Interviewer: How does an antibody grip a largely helical surface where exposed hydrophobic side chains sit among arginines? Our target is a bacterial RNA polymerase sigma factor 70 region 4 type 2 domain-containing protein.

The target sequence is: MSAVIASEAARARMMMEQLPEKQRLAIAFRIDEGMSFREVGEMIGSSESAARVNYFHGIRRLRDLME

The starting antibody Fv is: VH: QVQLKESGPGLVAPSQSLSITCTVSGFSHIIYFYSWIRQPPGKGLEWLGVIISDDFTSYNSAFLSRLSISKDNSKSQVFLKMNSLQTDDTAIYYCVRDFSADGNVWGAGTTVTVSS VL: DVLMTQTPLSLPVSLGDQASISCRSSQSLLDSDGDNYLEWYLQKPGQSPQLLIYKGSNRYSGVPDRFSGSGSGTDFTLKINRVEAEDLGLYYCFQTLDIPFTFGGGTKLEIK

This is the structural model for those sequences.
């Protein structure tokens, strides 16, 4: 059970490299660094709204890749 | 196959709150997006918001102060709550499982009428 | 908010005709990743909407090849090569580039 979860996380990390840069960064800053979407926007040079949209599409694309 | 079914109050008085439950049945994958969309009588579709996880929600700013979306994965349920209803909140309310390999899935909708 | 304008509002056709529906956005839906964040939906009478086209031109799985999407940026077109009775209903374009996500006003495809 733990090994399956770890395997899925490793696979997700590999698939993140296929994402457009802003989408990948939005996921990484949000998930890995625990940033607010305002902070994510500041890190990637975008508005908070754009950071939210990049996160949304990044997660959407990542889920599709992990199919 | 996945099915979504909305369950709501039907008739609600103005100024009261709306709570709608979307129950997801059938085979379900681990991660999905759920959106709420409504359709006022004789009008077009209006996006209300989306939830992916407890940490991520995004709302239409026209409803931001009075709208919340949540979910309970253990019960396979997604919830819409809207406060301070007005007569122009009368609509069919849809829950929608967002795009995946299994496709975009819409519930049949539940009609909410706001009337005194 | 991104305003989505569809034309025509009503499109009467005979079965077998070609139909063309236009969607224009108030700002470009083409993102820096090279994708257009534009979808097309069909709502058949008495039913919930169903996805036809995503990213401007990609047919969703199971959608007949008589449906095609084209365009980029602010101008998009949905074409139906040979209209069948099952194609009748309300067509909506939908953008997911900017929050709030917004629908066009709809186009009713109906029999003459």
């Amino acid at each position: 059970m733990s090994a399956v979860i770890a395997s899925e996380a490793a696979r997700a990390r590999m698939m993140m490299e296929q994402l457009p840069e802003k989408q990948r960064l939005a996921i990484a800053f949000r998930i890995d660094e625990g940033m607010s979407f305002r902070e994510v926007g500041e890190m990637i040079g975008s508005s908070e709204s754009a950071a939210r949209v990049n996160y949304f599409h990044g997660i959407r694309r990542l889920r599709d890749l992990m199919e | 196959q996945v099915q979504l079914k909305e369950s709501g109050p039907g008739l609600v008085a103005p100024s009261q709150s709306l709570s709608i439950t979307c129950t997801v049945s059938g085979f379900s994958h681990i991660i999905y997006f759920y959106s709420w969309i409504r359709q006022p009588p004789g009008k077009g579709l209006e996006w209300l918001g989306v939830i992916i996880s407890d940490d991520f929600t995004s709302y239409n700013s026209a409803f931001l102060s009075r709208l919340s979306i949540s979910k309970d994965n253990s019960k396979s349920q997604v919830f819409l709550k809207m406060n301070s209803l007005q007569t122009d909140d009368t609509a069919i309310y849809y829950c929608v499982r967002d795009f995946s390999a299994d496709g975009n899935v819409w519930g049949a909708g539940t009609t909410v009428t706001v009337s005194s | 908010d991104v305003l989505m304008t569809q034309t025509p509002l009503s499109l009467p056709v005979s079965l077998g005709d070609q139909a063309s529906i236009s969607c224009r956005s108030s700002q470009s839906l083409l993102d820096s990743d090279g994708d257009n964040y534009l979808e097309w939906y069909l709502q058949k009478p008495g039913q919930s909407p169903q996805l036809l086209i995503y990213k401007g031109s990609n047919r969703y799985s199971g959608v007949p090849d008589r449906f095609s999407g084209s365009g980029s940026g602010t101008d998009f077109t949905l074409k139906i090569n040979r209209v069948e009775a099952e194609d009748l209903g309300l067509y909506y374009c939908f953008q997911t580039l900017d929050i709030p996500f917004t629908f066009g006003g709809g186009t009713k495809l109906e029999i003459k």

Designer: It has to cover the greasy parts while leaving nearby charges a partner or access to water. Every structure and binding verdict here comes from computation, not measurement. H: and L: mark the heavy and light chains, target residues have no prefix, and numbering runs sequentially along each chain.

Interviewer: The first candidate combines H:Y32H, H:F56W, H:T57I and H:D98G. What do they replace?

Designer: H:Tyr32 grazes Arg63, while H:Phe56 lies against Phe37, Arg52, Tyr55 and Phe56. H:Thr57 has a backbone hydrogen bond with Arg52, and H:Asp98 a salt bridge with Arg60. Computed binding goes down from the start, which remains the running best. Histidine settles against Arg63 and tryptophan keeps the old ring's neighbours, but the hydrogen bond and salt bridge vanish, as does the bridge from L:Asp33 to Arg61. Those polar losses probably matter.

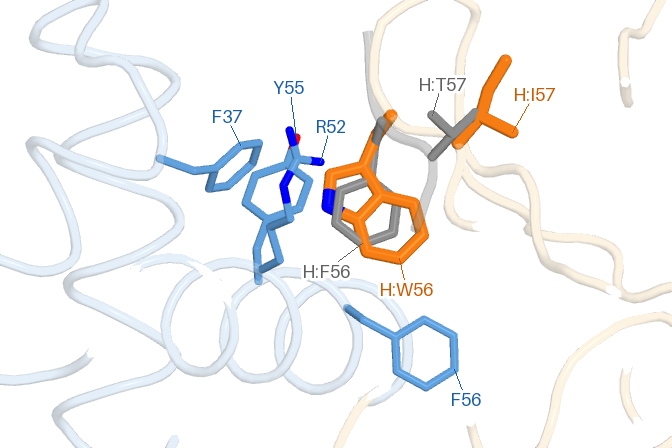
H:F56W and H:T57I beside Phe37, Arg52, Tyr55 and Phe56, with old side chains gray, new ones orange and target residues blue. Throughout, dashed lines are the polar contacts of just the one model drawn; the text follows the consensus of the predictions, so the two can differ.

Interviewer: What about H:D55G, H:S100G, L:Y37L and L:L97R?

Designer: H:Asp55 has a backbone hydrogen bond with Arg30, and L:Tyr37 hydrogen-bonds to Gln23 while resting on His57. H:Ser100 only brushes Arg63 and Asp64, as L:Leu97 does Val53. The set is predicted to be harmful. L:Leu37 still meets His57, but the Arg30 bond goes, and Gln23 loses its bonds to L:Tyr37 and L:Asp33, a plausible cost.

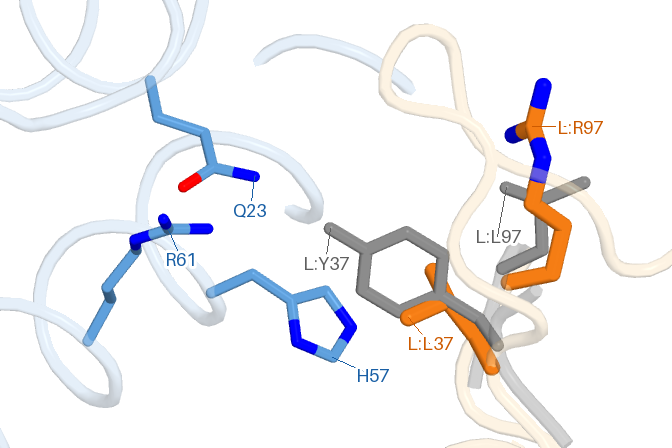
L:Y37L and L:L97R with Gln23, His57 and Arg61.

Interviewer: And H:S58I with L:E39R?

Designer: H:Ser58 just reaches Arg52, and L:Glu39 forms a salt bridge with Arg60. Computed binding goes down sharply. The complex cannot be modelled reliably, so I can only suspect repulsion between the new arginine and Arg60.

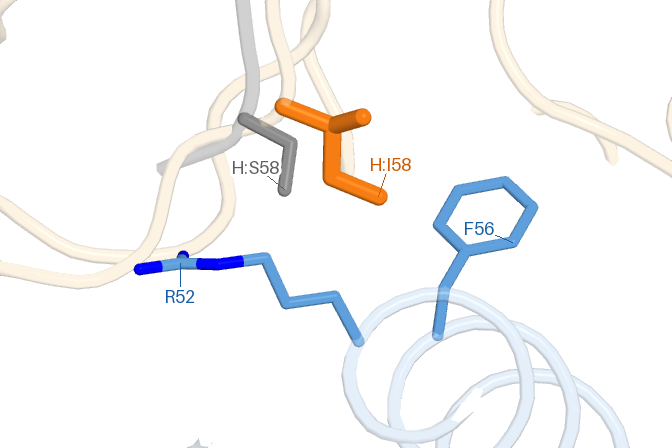
H:S58I near Arg52 and Phe56.

Interviewer: What does H:A101T do?

Designer: H:Ala101, in CDR-H3, rests against Glu67. This edit is predicted to be helpful and enters the running best. Threonine keeps that contact and adds side-chain and backbone hydrogen bonds to Glu67, while L:Thr96 gains a hydrogen bond to His57. A small hydroxyl-bearing residue seems to suit this acidic edge.

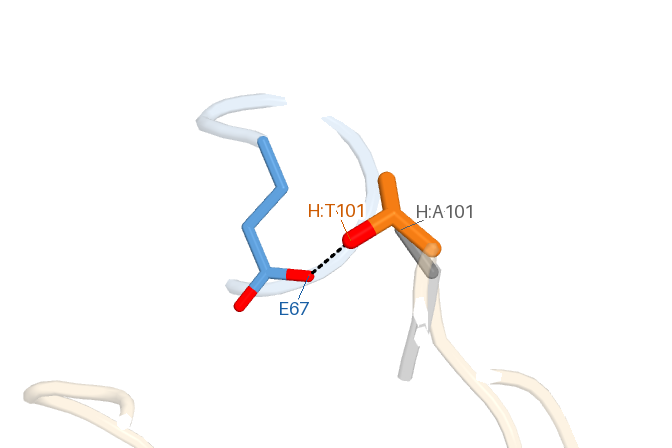
H:A101T next to Glu67.

Interviewer: How about H:F33I, H:D98Y, H:S100G and L:D31N?

Designer: H:Phe33 covers Phe56, Ile59, Arg60 and Arg63, and H:Asp98 now bridges to Arg60 and Arg63. H:Ser100 skims Arg63, Asp64 and Glu67, and L:Asp31 skims Asn54. Computed binding goes down. H:Ile33 no longer reaches Arg63, and H:Tyr98 leans on Arg60 without pairing its charge. New hydrogen bonds from H:Gly100 to Arg60 and H:Thr101 to Asp64 apparently cannot compensate.

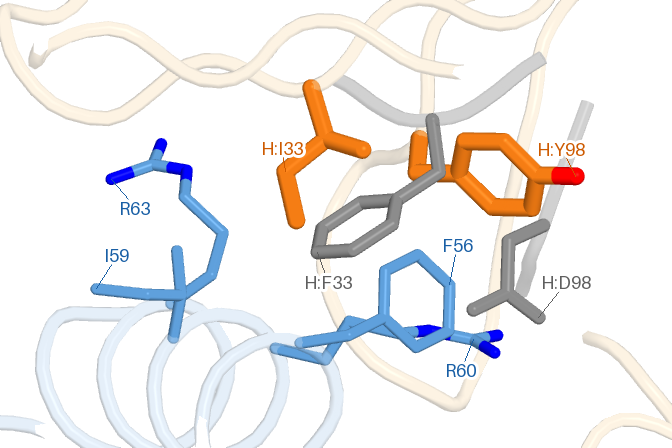
H:F33I and H:D98Y with Phe56, Ile59, Arg60 and Arg63.

Interviewer: What happens with L:D33N, L:T96S, L:L97R and L:I99F?

Designer: L:Asp33 touches Pro20 and pairs with Arg61. In CDR-L3, L:Thr96 hydrogen-bonds to His57, L:Leu97 grazes Val53, and L:Ile99 sits against Val53. Computed binding goes up, and all four edits carry forward. L:Phe99 spreads across Arg52, Val53 and Phe56, and CDR-H2 gains packing against Tyr55, Phe56 and Ile59. L:Asn33 keeps only Pro20, L:Ser96 keeps only the backbone bond, and L:Arg97 stays peripheral. Broader hydrophobic cover may outweigh the polar losses, though no single edit can take the credit.

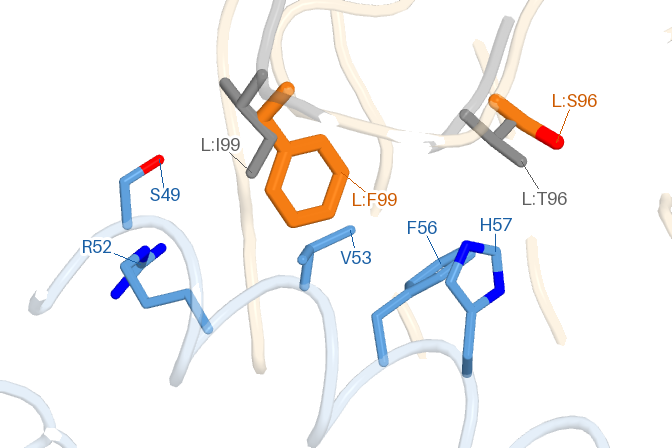
L:I99F and L:T96S with Ser49, Arg52, Val53, Phe56 and His57.

Interviewer: Then H:F56L, H:S58L, L:Y37R and L:F99Y?

Designer: H:Phe56 and L:Phe99 share the patch around Arg52 and Phe56, H:Ser58 is at its fringe, and L:Tyr37 holds Gln23 and His57. This candidate is predicted to be harmful. The leucines both pack against the patch, but L:Tyr99 retains only Val53. L:Arg37 trades the tyrosine's partners for a salt bridge to Asp64, close to the like charges of Arg60 and Arg63, and L:Ser96 loses its His57 bond. Repulsion and lost contacts could both contribute.

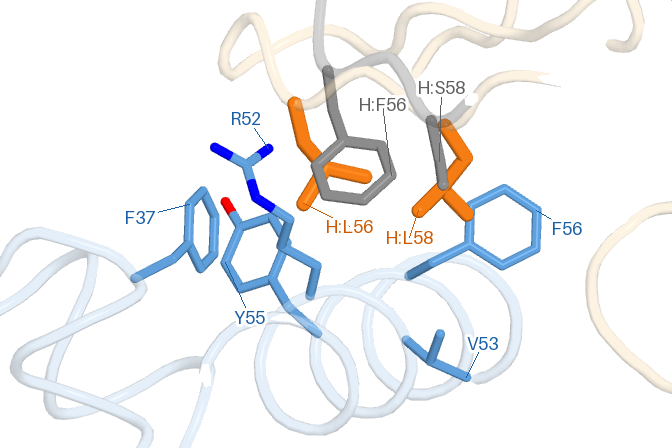
H:F56L and H:S58L with Phe37, Arg52, Val53, Tyr55 and Phe56.

Interviewer: What of L:S32D and L:D98R?

Designer: L:Ser32 makes glancing contact with Pro20, and L:Asp98 with Val53. The pair is predicted to be helpful and joins the running best. L:Asp32 forms a salt bridge with Lys22, while L:Arg98 hardly engages Val53. The bridge is the likelier explanation, but neither edit appears alone.

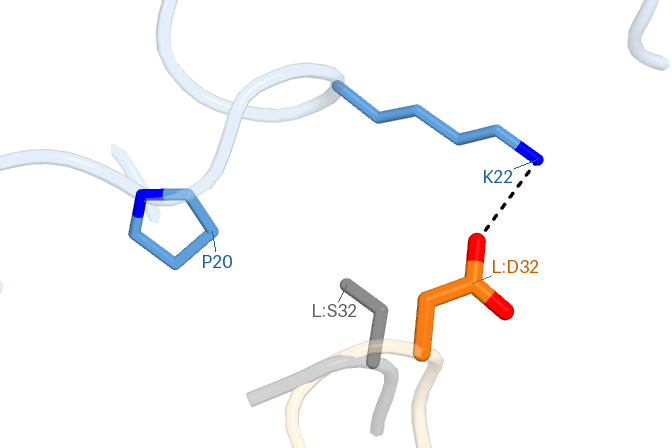
L:S32D beside Pro20 and Lys22.

Interviewer: How do H:S100G and L:Y37L fare as a pair?

Designer: H:Ser100 lightly touches Arg60, Arg63 and Asp64, and L:Tyr37 still holds Gln23 and His57. Computed binding goes down a long way. Leucine keeps His57 but cannot bond to Gln23. Glycine makes the same faint contacts as serine, yet neighbouring H:Thr101 loses hydrogen bonds to Arg60 and Asp64, perhaps because the loop loosens. L:Phe101 also leaves Val53.

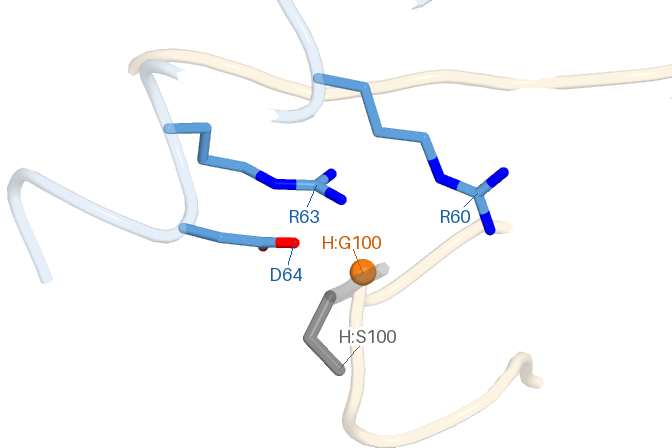
H:S100G with Arg60, Arg63 and Asp64.

Interviewer: And L:Y37L alone?

Designer: Replacing that same partner of Gln23 and His57 is predicted to be harmful, though less so. His57 stays covered, but the Gln23 bond goes, along with the Lys22 bridge and L:Phe101's contact with Val53. Tyrosine may help seat the surrounding light chain. The comparison also suggests that H:S100G adds harm to the pair, despite the serine's slight contact.

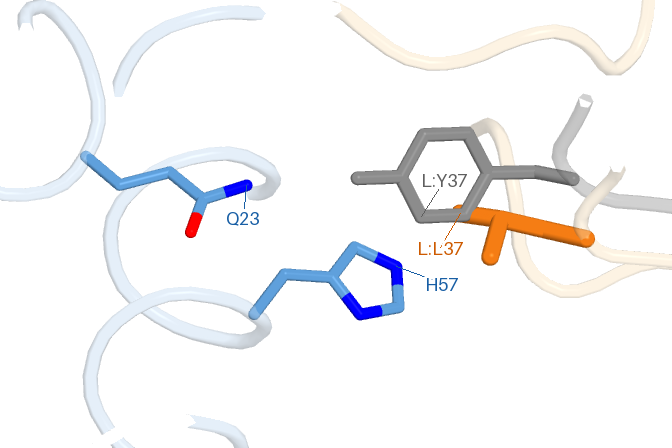
L:Y37L beside Gln23 and His57.

Interviewer: What does H:S58E change?

Designer: H:Ser58 sits at the edge of Arg52. The edit is predicted to be harmless, with no clear gain, so it is not kept. Glutamate does form a salt bridge with Arg52, but the cost of shedding water may cancel the attraction.

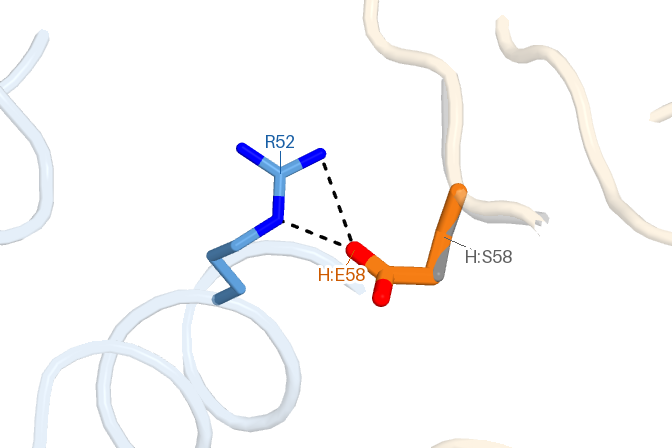
H:S58E next to Arg52.

Interviewer: And H:D55G by itself?

Designer: In the running best, H:Asp55 has no lasting contact with the target. Computed binding stays about level, and the aspartate remains. Glycine finds no partner either, so little seems to be at stake.

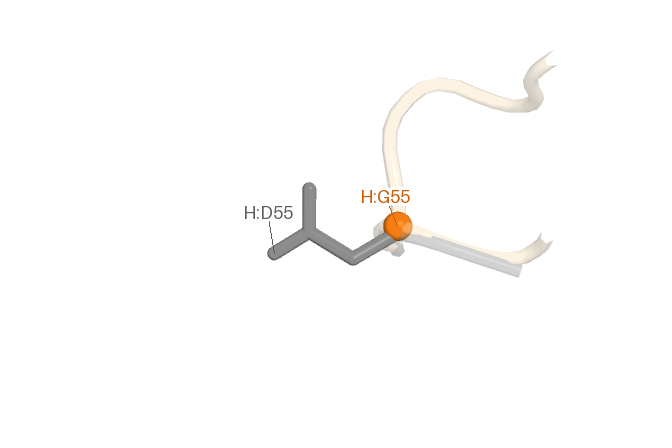
H:D55G, with no target residue near enough to draw.

Interviewer: What about next door, with H:D54T?

Designer: H:Asp54 hydrogen-bonds to Tyr55. With threonine, computed binding goes down. The new residue has no stable contact, H:His29 leaves Glu67, and CDR-H3 loses backbone bonds to Arg60 and Arg63. The aspartate may therefore steady the heavy chain's wider placement.

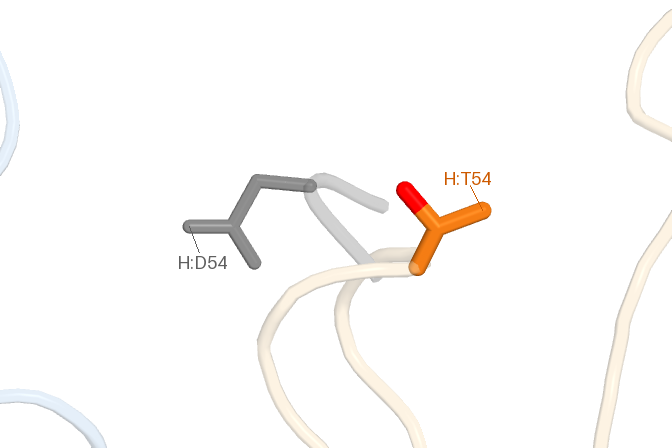
H:D54T, with the old binder overlaid on the new pose and no target residue near enough to draw.

Interviewer: How does H:I52V do?

Designer: H:Ile52 rests on Phe56. Shortening it is predicted to be harmless, but no improvement, so isoleucine stays. Valine reaches the same ring, suggesting that the extra carbon is dispensable.

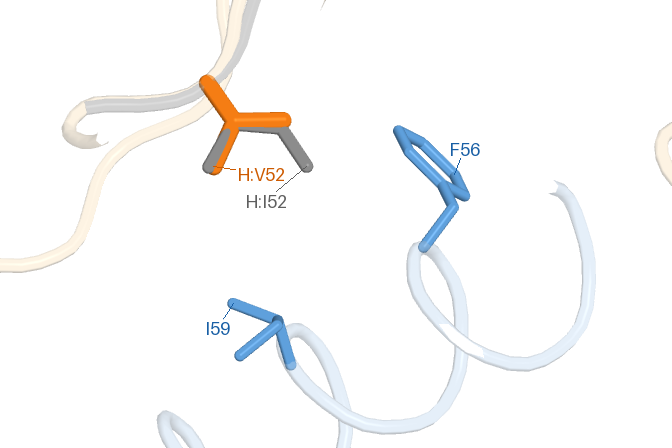
H:I52V with Phe56 and Ile59.

Interviewer: And H:D98W, H:T101W, L:S96K and L:F99L?

Designer: H:Asp98 pairs with Arg60 and Arg63, H:Thr101 hydrogen-bonds to Arg60 and Asp64, L:Ser96 bonds to His57, and L:Phe99 covers Arg52, Val53 and Phe56. The combination is predicted to be severely harmful. No trustworthy pose emerges, so contacts cannot explain it, though bulky replacements might crowd out the polar network.

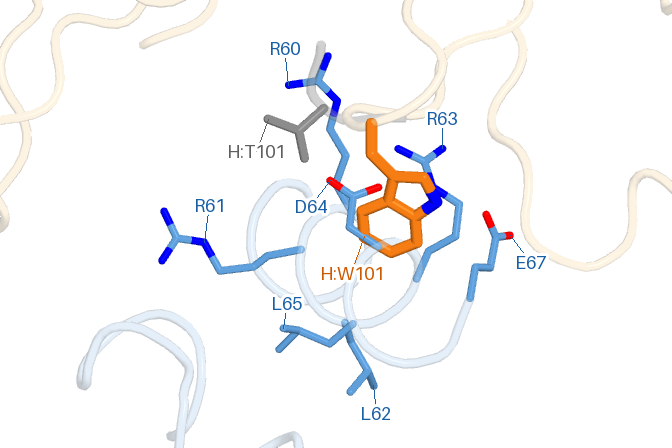
H:T101W, overlaid on the earlier design's pose, with Arg60, Arg61, Arg63, Asp64 and Glu67.

Interviewer: Which design comes out best overall?

Designer: The one carrying H:A101T, L:S32D, L:D33N, L:T96S, L:L97R, L:D98R and L:I99F. Its computed binding is far better than the start's, and its interface is confidently modelled.

Its sequence is: VH: QVQLKESGPGLVAPSQSLSITCTVSGFSHIIYFYSWIRQPPGKGLEWLGVIISDDFTSYNSAFLSRLSISKDNSKSQVFLKMNSLQTDDTAIYYCVRDFSTDGNVWGAGTTVTVSS VL: DVLMTQTPLSLPVSLGDQASISCRSSQSLLDDNGDNYLEWYLQKPGQSPQLLIYKGSNRYSGVPDRFSGSGSGTDFTLKINRVEAEDLGLYYCFQSRRFPFTFGGGTKLEIK

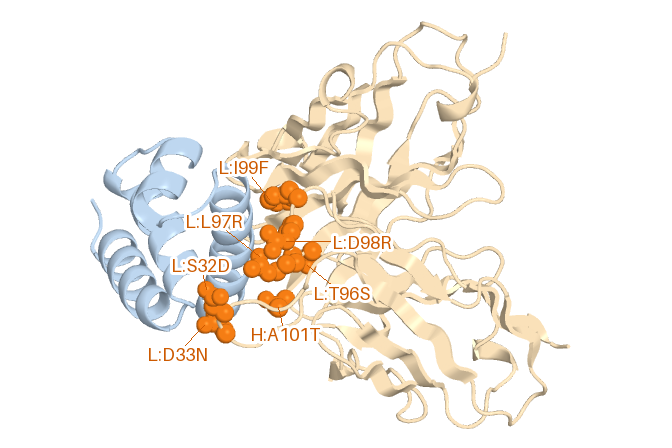
The whole final complex, with the target pale blue, the binder pale orange and side chains that differ from the start as orange spheres.

Interviewer: So what does this target want from a binder?

Designer: The predictions favor hydrophobic cover around Phe56, supplied by the rings of H:Phe33, H:Phe56, L:Phe99 and L:Phe101, with isoleucine or valine at H:52. Beside that patch, they favor acids at H:98, facing Arg60 and Arg63, and at L:32, facing Lys22. The case for these rings and acids rests on contacts and grouped edits. Single edits support the hydrogen-bonding positions: threonine at H:101 near Asp64 and Glu67, tyrosine at L:37 for Gln23, and aspartate at H:54 for Tyr55.

Grouped edits argue against arginine at L:37 or L:39 near Arg60, bulky residues at H:98 and H:101, and glycine at H:100. An added salt bridge need not raise computed binding, as H:S58E shows, so the predictions favor extending the interface while keeping those hydrogen bonds in place.